Mutating a nanobody against the bacterial Doc toxin

The starting design was a 119-residue nanobody sitting against a helical surface of Doc, the death on curing toxin. All structures and binding effects described here were computed, not measured.

Target: MILVWLPSADVTRYLQLDYIANDNPLAAIEQDIEIENQVDLLLEQPNMGRPGRVVTTRELVIGRTSFIVAYRIKNQRIEILRVLHGSQQWPKNMKAMLEVPKIDLQ

Starting nanobody: QVQLVESGGGMVQPGGSLRLSCAASGFILRSTSLSWVRRAPGKGPEWVSYITGGRGYILYADSVKGRFTISRDNAKNTLYLQMNSLKPEDTALYYCARRPKLRTNGGYWGQGTQVTVSS

Modelled complex:
């Protein structure tokens, strides 16, 4: 089984990191490392997250942070769909889950 | 075997430039978050720059913003640090590190590459 970060997850991970880093870059790095480490555990235990609010998804609560990672298991792949803050409005469906936010990268 | 090998250090005058390289083996850089860290004589480690895996979101320490540029060449499996407008305060042993372990100085620290900025 392989683990893949979809574009929606990469971009939302970037946006969360950028938000924190505006005031505290080291805190942003620490939390990003938590996300990466705990998501990597899915390779050993794909079902460790809870059943997600959107059908076919699962949710991994990232310990020591306020982040939740939405993912799915599809065709022998663990697909990371989105990095969300627990206080954010949740995507309504898979289309919204996979939507890639527009960002201005220099 | 996971290895990170730093190179490209040297002696340079203030205002000069250097490009450091970090060659990775035993893993794929594209999916791995990496840092540049430096240790000046008699001081503890200071984080310099961070790049995430994937799209490569980048952070810099305030002391180097605008002067240093981190980049990754996935085809060569190599991380770079372009250092411009170098100052004596940048004199240090520079390391690249694959994600250090939480709450420890343990991690994958090699011998590093020395950068010396002096007139």
């Amino acid at each position: 089984m392989i683990l893949v970060w979809l574009p929606s997850a990469d971009v939302t991970r970037y946006l969360q990191l950028d938000y924190i880093a505006n005031d505290n870059p080291l805190a942003a790095i620490e939390q990003d490392i938590e996300i990466e480490n705990q998501v990597d555990l899915l390779l050993e235990q794909p079902n460790m997250g809870r059943p997600g609010r959107v059908v076919t998804t699962r949710e991994l609560v990232i310990g020591r942070t306020s982040f939740i990672v939405a993912y799915r298991i599809k065709n022998q792949r663990i697909e990371i769909l989105r990095v969300l803050h627990g206080s954010q409005q949740w995507p309504k469906n898979m289309k919204a889950m996979l939507e890639v936010p527009k960002i201005d990268l220099q | 075997q996971v290895q990170l090998v730093e190179s490209g250090g040297g002696m340079v005058q203030p205002g000069g430039s250097l490009r450091l390289s970090c060659a990775a083996s035993g893993f794929i850089l594209r999916s791995t978050s990496l840092s540049w860290v430096r240790r000046a004589p008699g001081k503890g480690p200071e984080w310099v720059s961070y790049i995430t895996g994937g799209r490569g979101y980048i952070l810099y320490a305030d002391s180097v913003k605008g002067r240093f540029t981190i980049s990754r060449d996935n085809a060569k499996n190599t991380l770079y640090l372009q250092m411009n407008s170098l100052k004596p305060e940048d004199t240090a042993l520079y390391y690249c590190a694959r994600r250090p372990k939480l709450r420890t100085n343990g991690g994958y620290w090699g011998q590093g590459t020395q950068v010396t900025v002096s007139s």

With each chain numbered sequentially, the nanobody's framework W47, CDR2 and CDR3 covered a hydrophobic strip that included Doc L17, A21, I29 and I33. Hydrogen bonds reached Doc D18, D32 and E36. Each candidate was built on the baseline, the best design up to that point.

The first candidate was S33K in CDR1, where serine hydrogen-bonded to Doc E36. It was predicted to perform worse than the baseline. No reliable pose emerged, but lysine may have been too long despite the acidic surroundings.

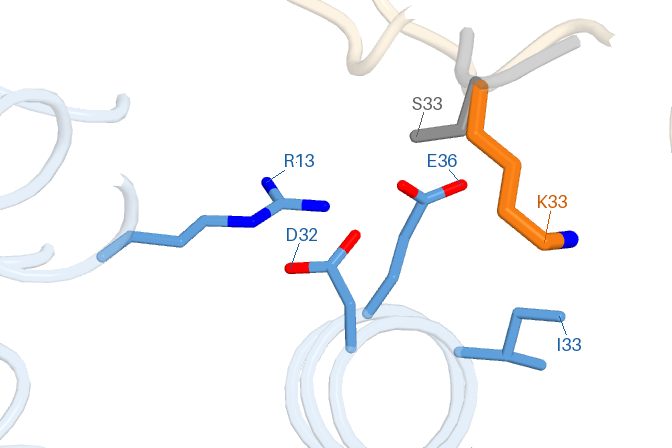
S33K overlaid on the earlier pose near Doc D32 and E36, with the old side chain gray, the new one orange and Doc residues blue. In every panel, a dashed line is a polar contact in that particular model; the text counts only contacts that most of the models share.

R55K changed a CDR2 arginine that rested against Doc D10. The mutation disfavored predicted binding. The variant could not be placed confidently, hinting that positive charge alone did not replace arginine's contribution.

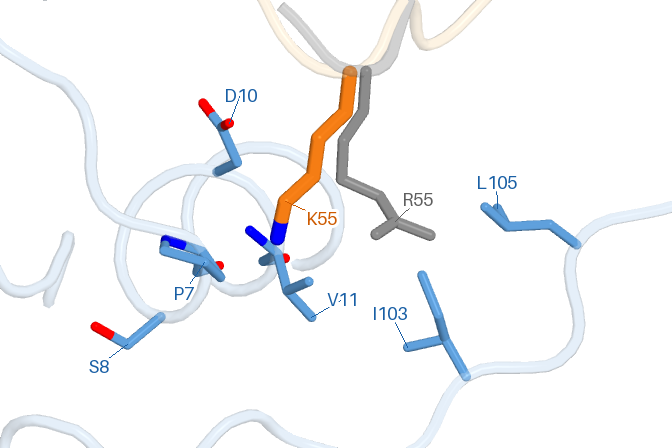
R55K overlaid on the earlier pose near Doc D10 and V11.

S33N/Y50F/Y57D altered the hydrogen-bond partners of Doc E36, D32 and D18, respectively. It was expected to lower affinity. There was no dependable structure and no way to divide the blame, though aspartate beside Doc D18 could have been repelled.

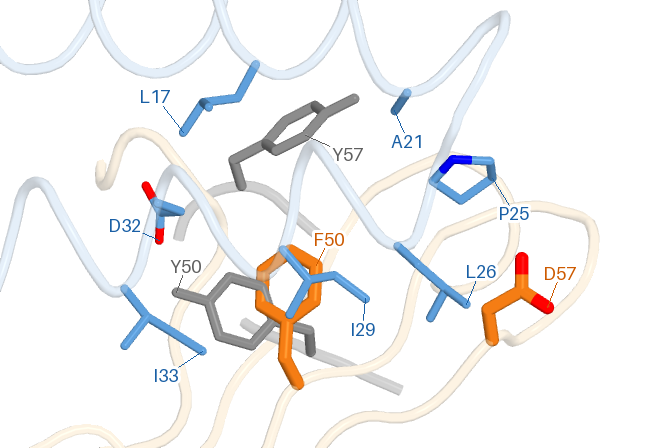
Y50F and Y57D near Doc L17, I29 and D32.

Y57F removed the hydroxyl from a CDR2 tyrosine that lay against Doc Y14, L17 and D18 and hydrogen-bonded to D18. It raised predicted affinity greatly and became the baseline. The phenylalanine met Doc Y14 and I103, and the backbone of binder S33 gained a hydrogen bond to Doc E36. This patch apparently preferred a plain hydrophobic ring.

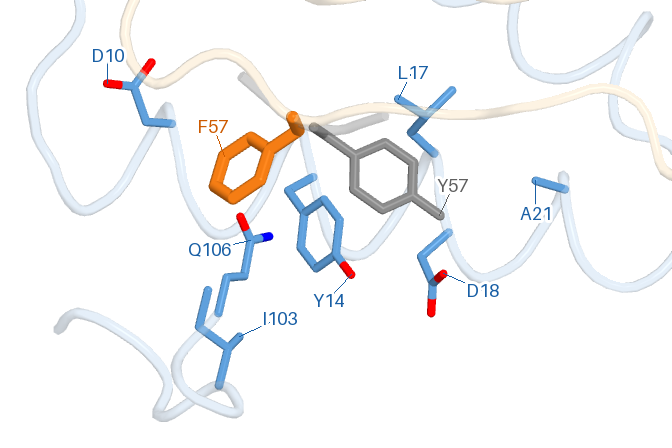
Y57F among Doc Y14, L17, D18 and I103.

Next came Y50R/R99K. In CDR2, Y50 contacted Doc I29 and I33 and hydrogen-bonded to D32, while R99 in CDR3 now formed salt bridges with Doc E36 and D40 and a hydrogen bond to N37. Modelled recognition was far poorer than the baseline's, with no trustworthy pose. Losing the ring, arginine's branched head or both could have been responsible.

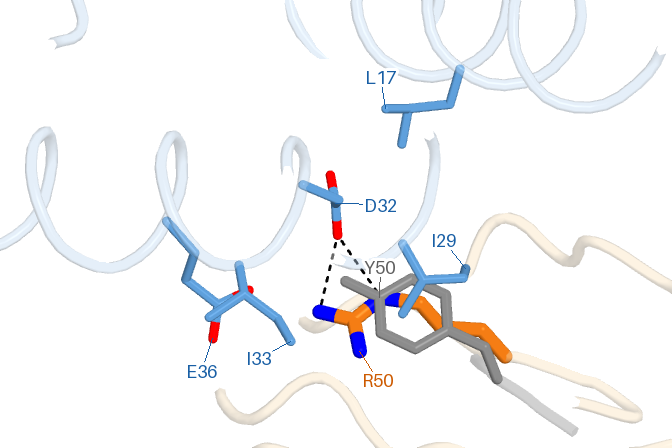
Y50R near Doc I29, D32 and I33.

R55I/N105S replaced the arginine beside Doc D10 and a CDR3 asparagine with no lasting contact. It was predicted to perform better, and both mutations were carried forward. I55 touched Doc D10, V11 and Y14, binder F57 traded Doc I103 for L17 and D18, and binder S33 gained a hydrogen bond to Doc D32. Since S105 stayed unengaged, hydrophobic packing by isoleucine seemed the likelier cause, though neither mutation was tested alone.

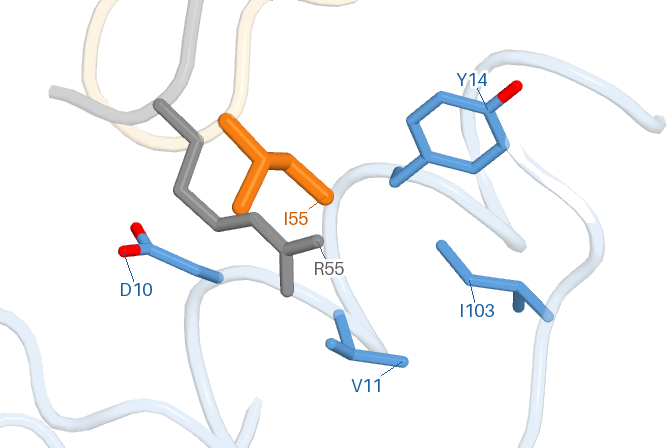
R55I beside Doc D10, V11 and Y14.

G54N added a side chain to a CDR2 glycine that grazed Doc D10. It disfavored computed binding. Asparagine hydrogen-bonded to that aspartate, but binder S33 lost its bonds to Doc R13 and D32, and binder R99 left Doc I33. The new bond may have come at the expense of the wider fit.

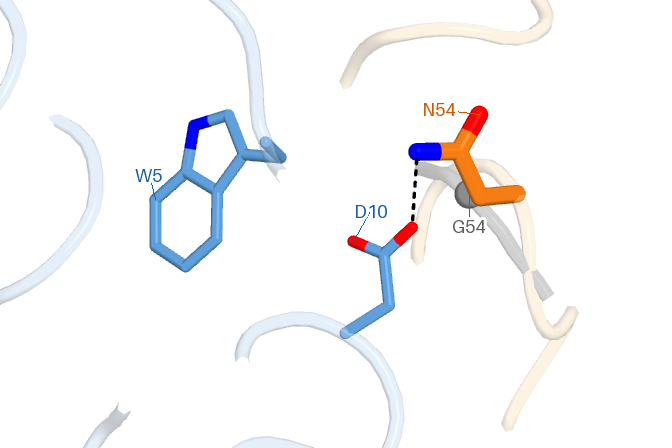
G54N near Doc W5 and D10.

P100G replaced a CDR3 proline that only brushed Doc I33. It was expected to lower affinity. Glycine brushed the same residue, so contacts did not explain the result; a floppier loop was one possibility.

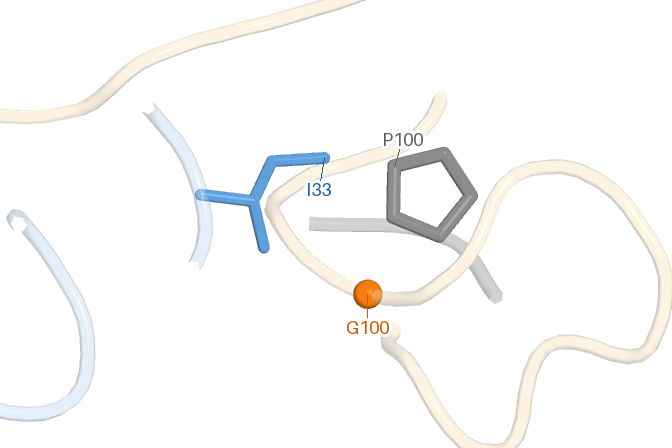
P100G beside Doc I33.

T32H/R99N changed a CDR1 threonine at the edge of Doc E36 and the arginine bridging Doc E36 and D40. Predicted affinity fell below the baseline. Histidine made only marginal contact, while N99 still reached Doc I33 and N37 but formed neither salt bridge, a plausible source of the loss.

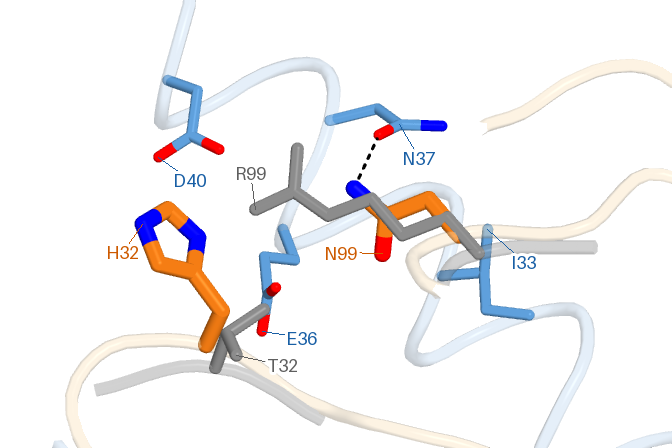
R99N and T32H near Doc E36, N37 and D40.

S33V/P100M replaced the serine then hydrogen-bonded to Doc R13, D32 and E36, plus the proline near Doc I33. Modelled recognition was far poorer. No convincing pose was found. Valine could not supply serine's side-chain hydrogen bonds, and losing proline may have added to the cost.

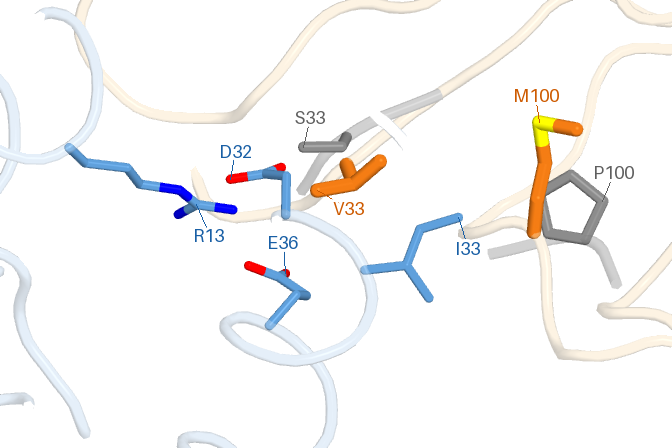
S33V and P100M near Doc R13, D32, I33 and E36.

K101D reversed the charge of a CDR3 residue with no stable Doc contact. It was predicted to perform about on par with the baseline, which was retained. Aspartate also stayed unengaged, probably explaining why charge mattered so little.

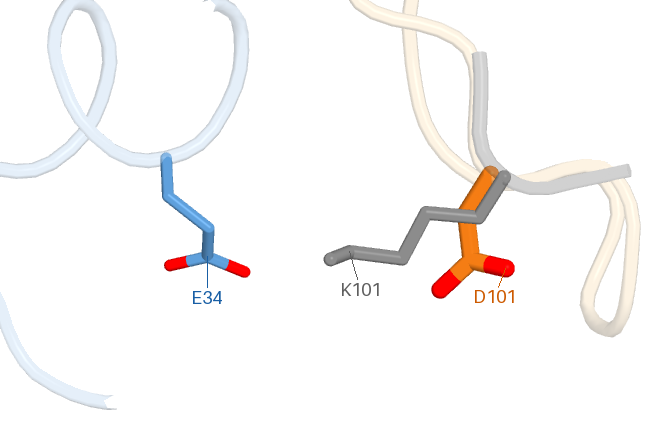
K101D with Doc E34.

I55L/R99P changed the isoleucine against Doc D10, V11 and Y14 and the arginine paired with Doc E36 and D40. The pair disfavored predicted binding. Leucine missed Doc Y14, and proline kept only Doc I33, so either loss could have contributed.

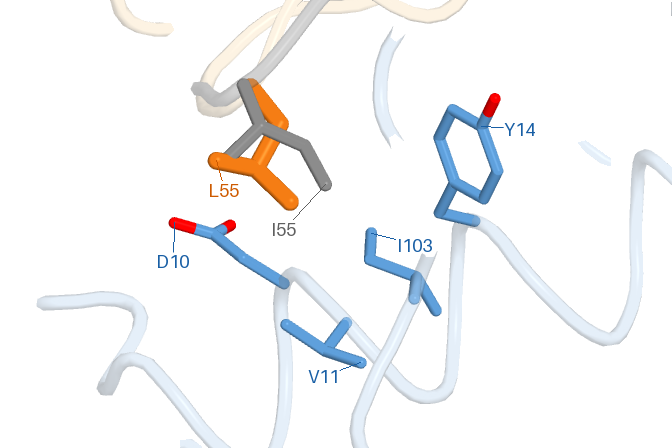
I55L beside Doc D10, V11 and Y14.

T32S/T52S/K101D combined the charge reversal with the trimming of two threonines: T32 lightly touched Doc E36, and T52 in CDR2 skimmed Doc R13, L17 and D32. It was expected to raise affinity and became the baseline. Contacts did not explain why: both serines remained marginal, binder S33 lost its bonds to Doc R13 and D32, and binder I55 left Doc D10. Because K101D alone had been neutral, one or both serines may have eased the fit.

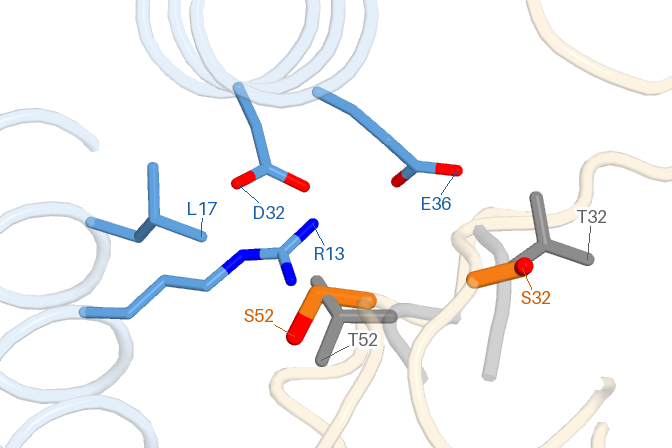
T52S and T32S near Doc R13, L17, D32 and E36.

S31G/Y50W changed a CDR1 serine whose backbone hydrogen-bonded to Doc R13 and the tyrosine against Doc I29 and D32. Computed recognition was poorer than the baseline's. Glycine preserved the backbone bond. Tryptophan added contact with Doc L17 but lost the hydrogen bond to D32, suggesting that extra bulk did not make up for the hydroxyl, although glycine's flexibility could also have mattered.

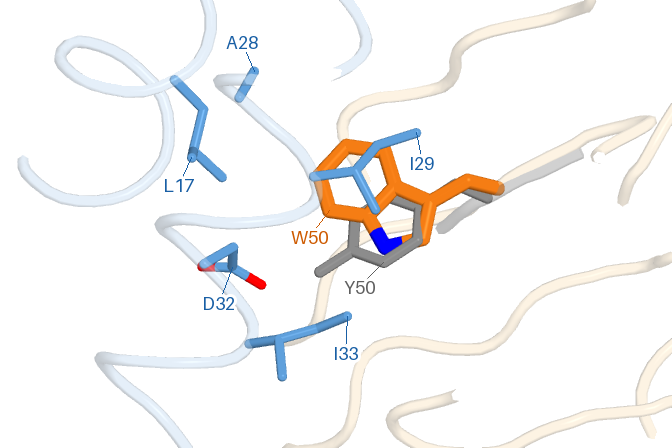
Y50W among Doc L17, I29 and D32.

R99P, on its own, removed the arginine engaging Doc I33, E36, N37 and D40. It was predicted to perform far worse. Proline touched only Doc I33, and a new backbone hydrogen bond from binder P100 to Doc N37 did not compensate. The lost salt bridges were the likely reason.

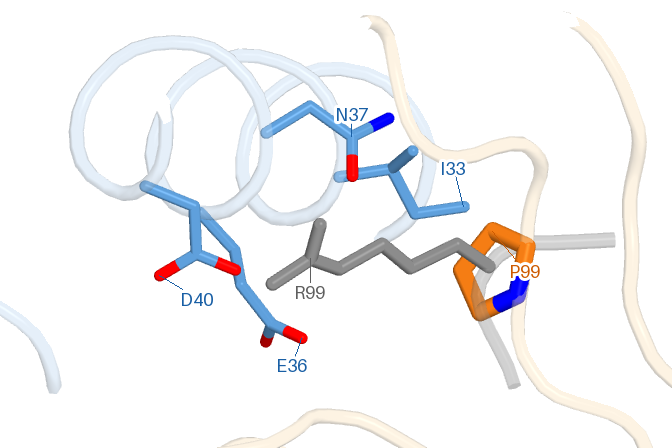
R99P facing Doc I33, E36, N37 and D40.

G53S/R99P paired that substitution with one at a CDR2 glycine that grazed Doc R13. It strongly disfavored predicted binding. Serine hydrogen-bonded to Doc R13 and E36, but the pose shifted, shedding contacts with Doc V11 and A21 and the salt bridge from binder R98 to Doc D40. The new bonds apparently could not replace the arginine.

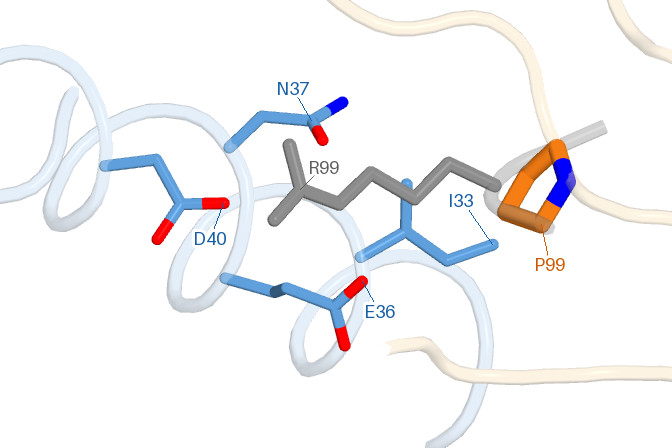
R99P in the double mutant, near Doc I33, E36, N37 and D40.

The best design carried T32S/T52S/R55I/Y57F/K101D/N105S. It was predicted to bind far better than the start, with moderate confidence in its interface.

Final nanobody: QVQLVESGGGMVQPGGSLRLSCAASGFILRSSSLSWVRRAPGKGPEWVSYISGGIGFILYADSVKGRFTISRDNAKNTLYLQMNSLKPEDTALYYCARRPDLRTSGGYWGQGTQVTVSS

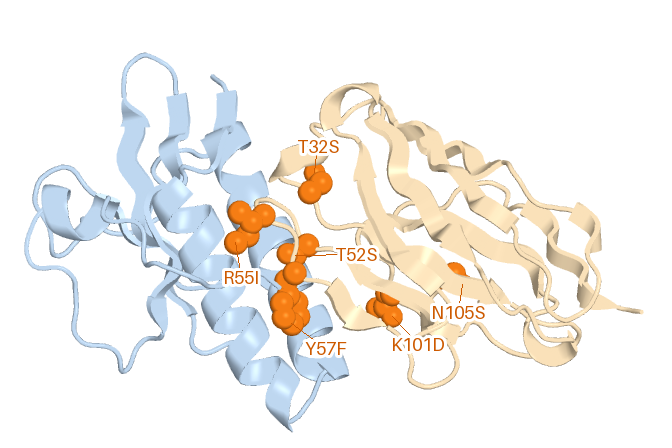
The final complex, with Doc pale blue, the nanobody pale orange and side chains that differ from the start as orange spheres.

Overall, the predictions favored hydrophobic cover along Doc's helices, with specific partners for its acidic residues. In the binder, that meant isoleucine at 55 against Doc V11 and Y14, phenylalanine at 57 over Doc Y14, L17 and A21, and tyrosine at 50 to cover Doc I29 while bonding to D32. Arginine at binder position 99 was the best-supported polar anchor, bridging Doc E36 and D40, and a small serine at 33 also suited Doc E36. Binder W47 and L59 added packing, and R30 and R98 formed salt bridges to Doc D10 and D40, but these four were never varied.

The predictions also leaned toward small residues at binder positions 32, 52 and 54, and proline at 100. They went against enlarging S33, replacing Y50 or R99, and adding a local hydrogen bond at the cost of established contacts elsewhere.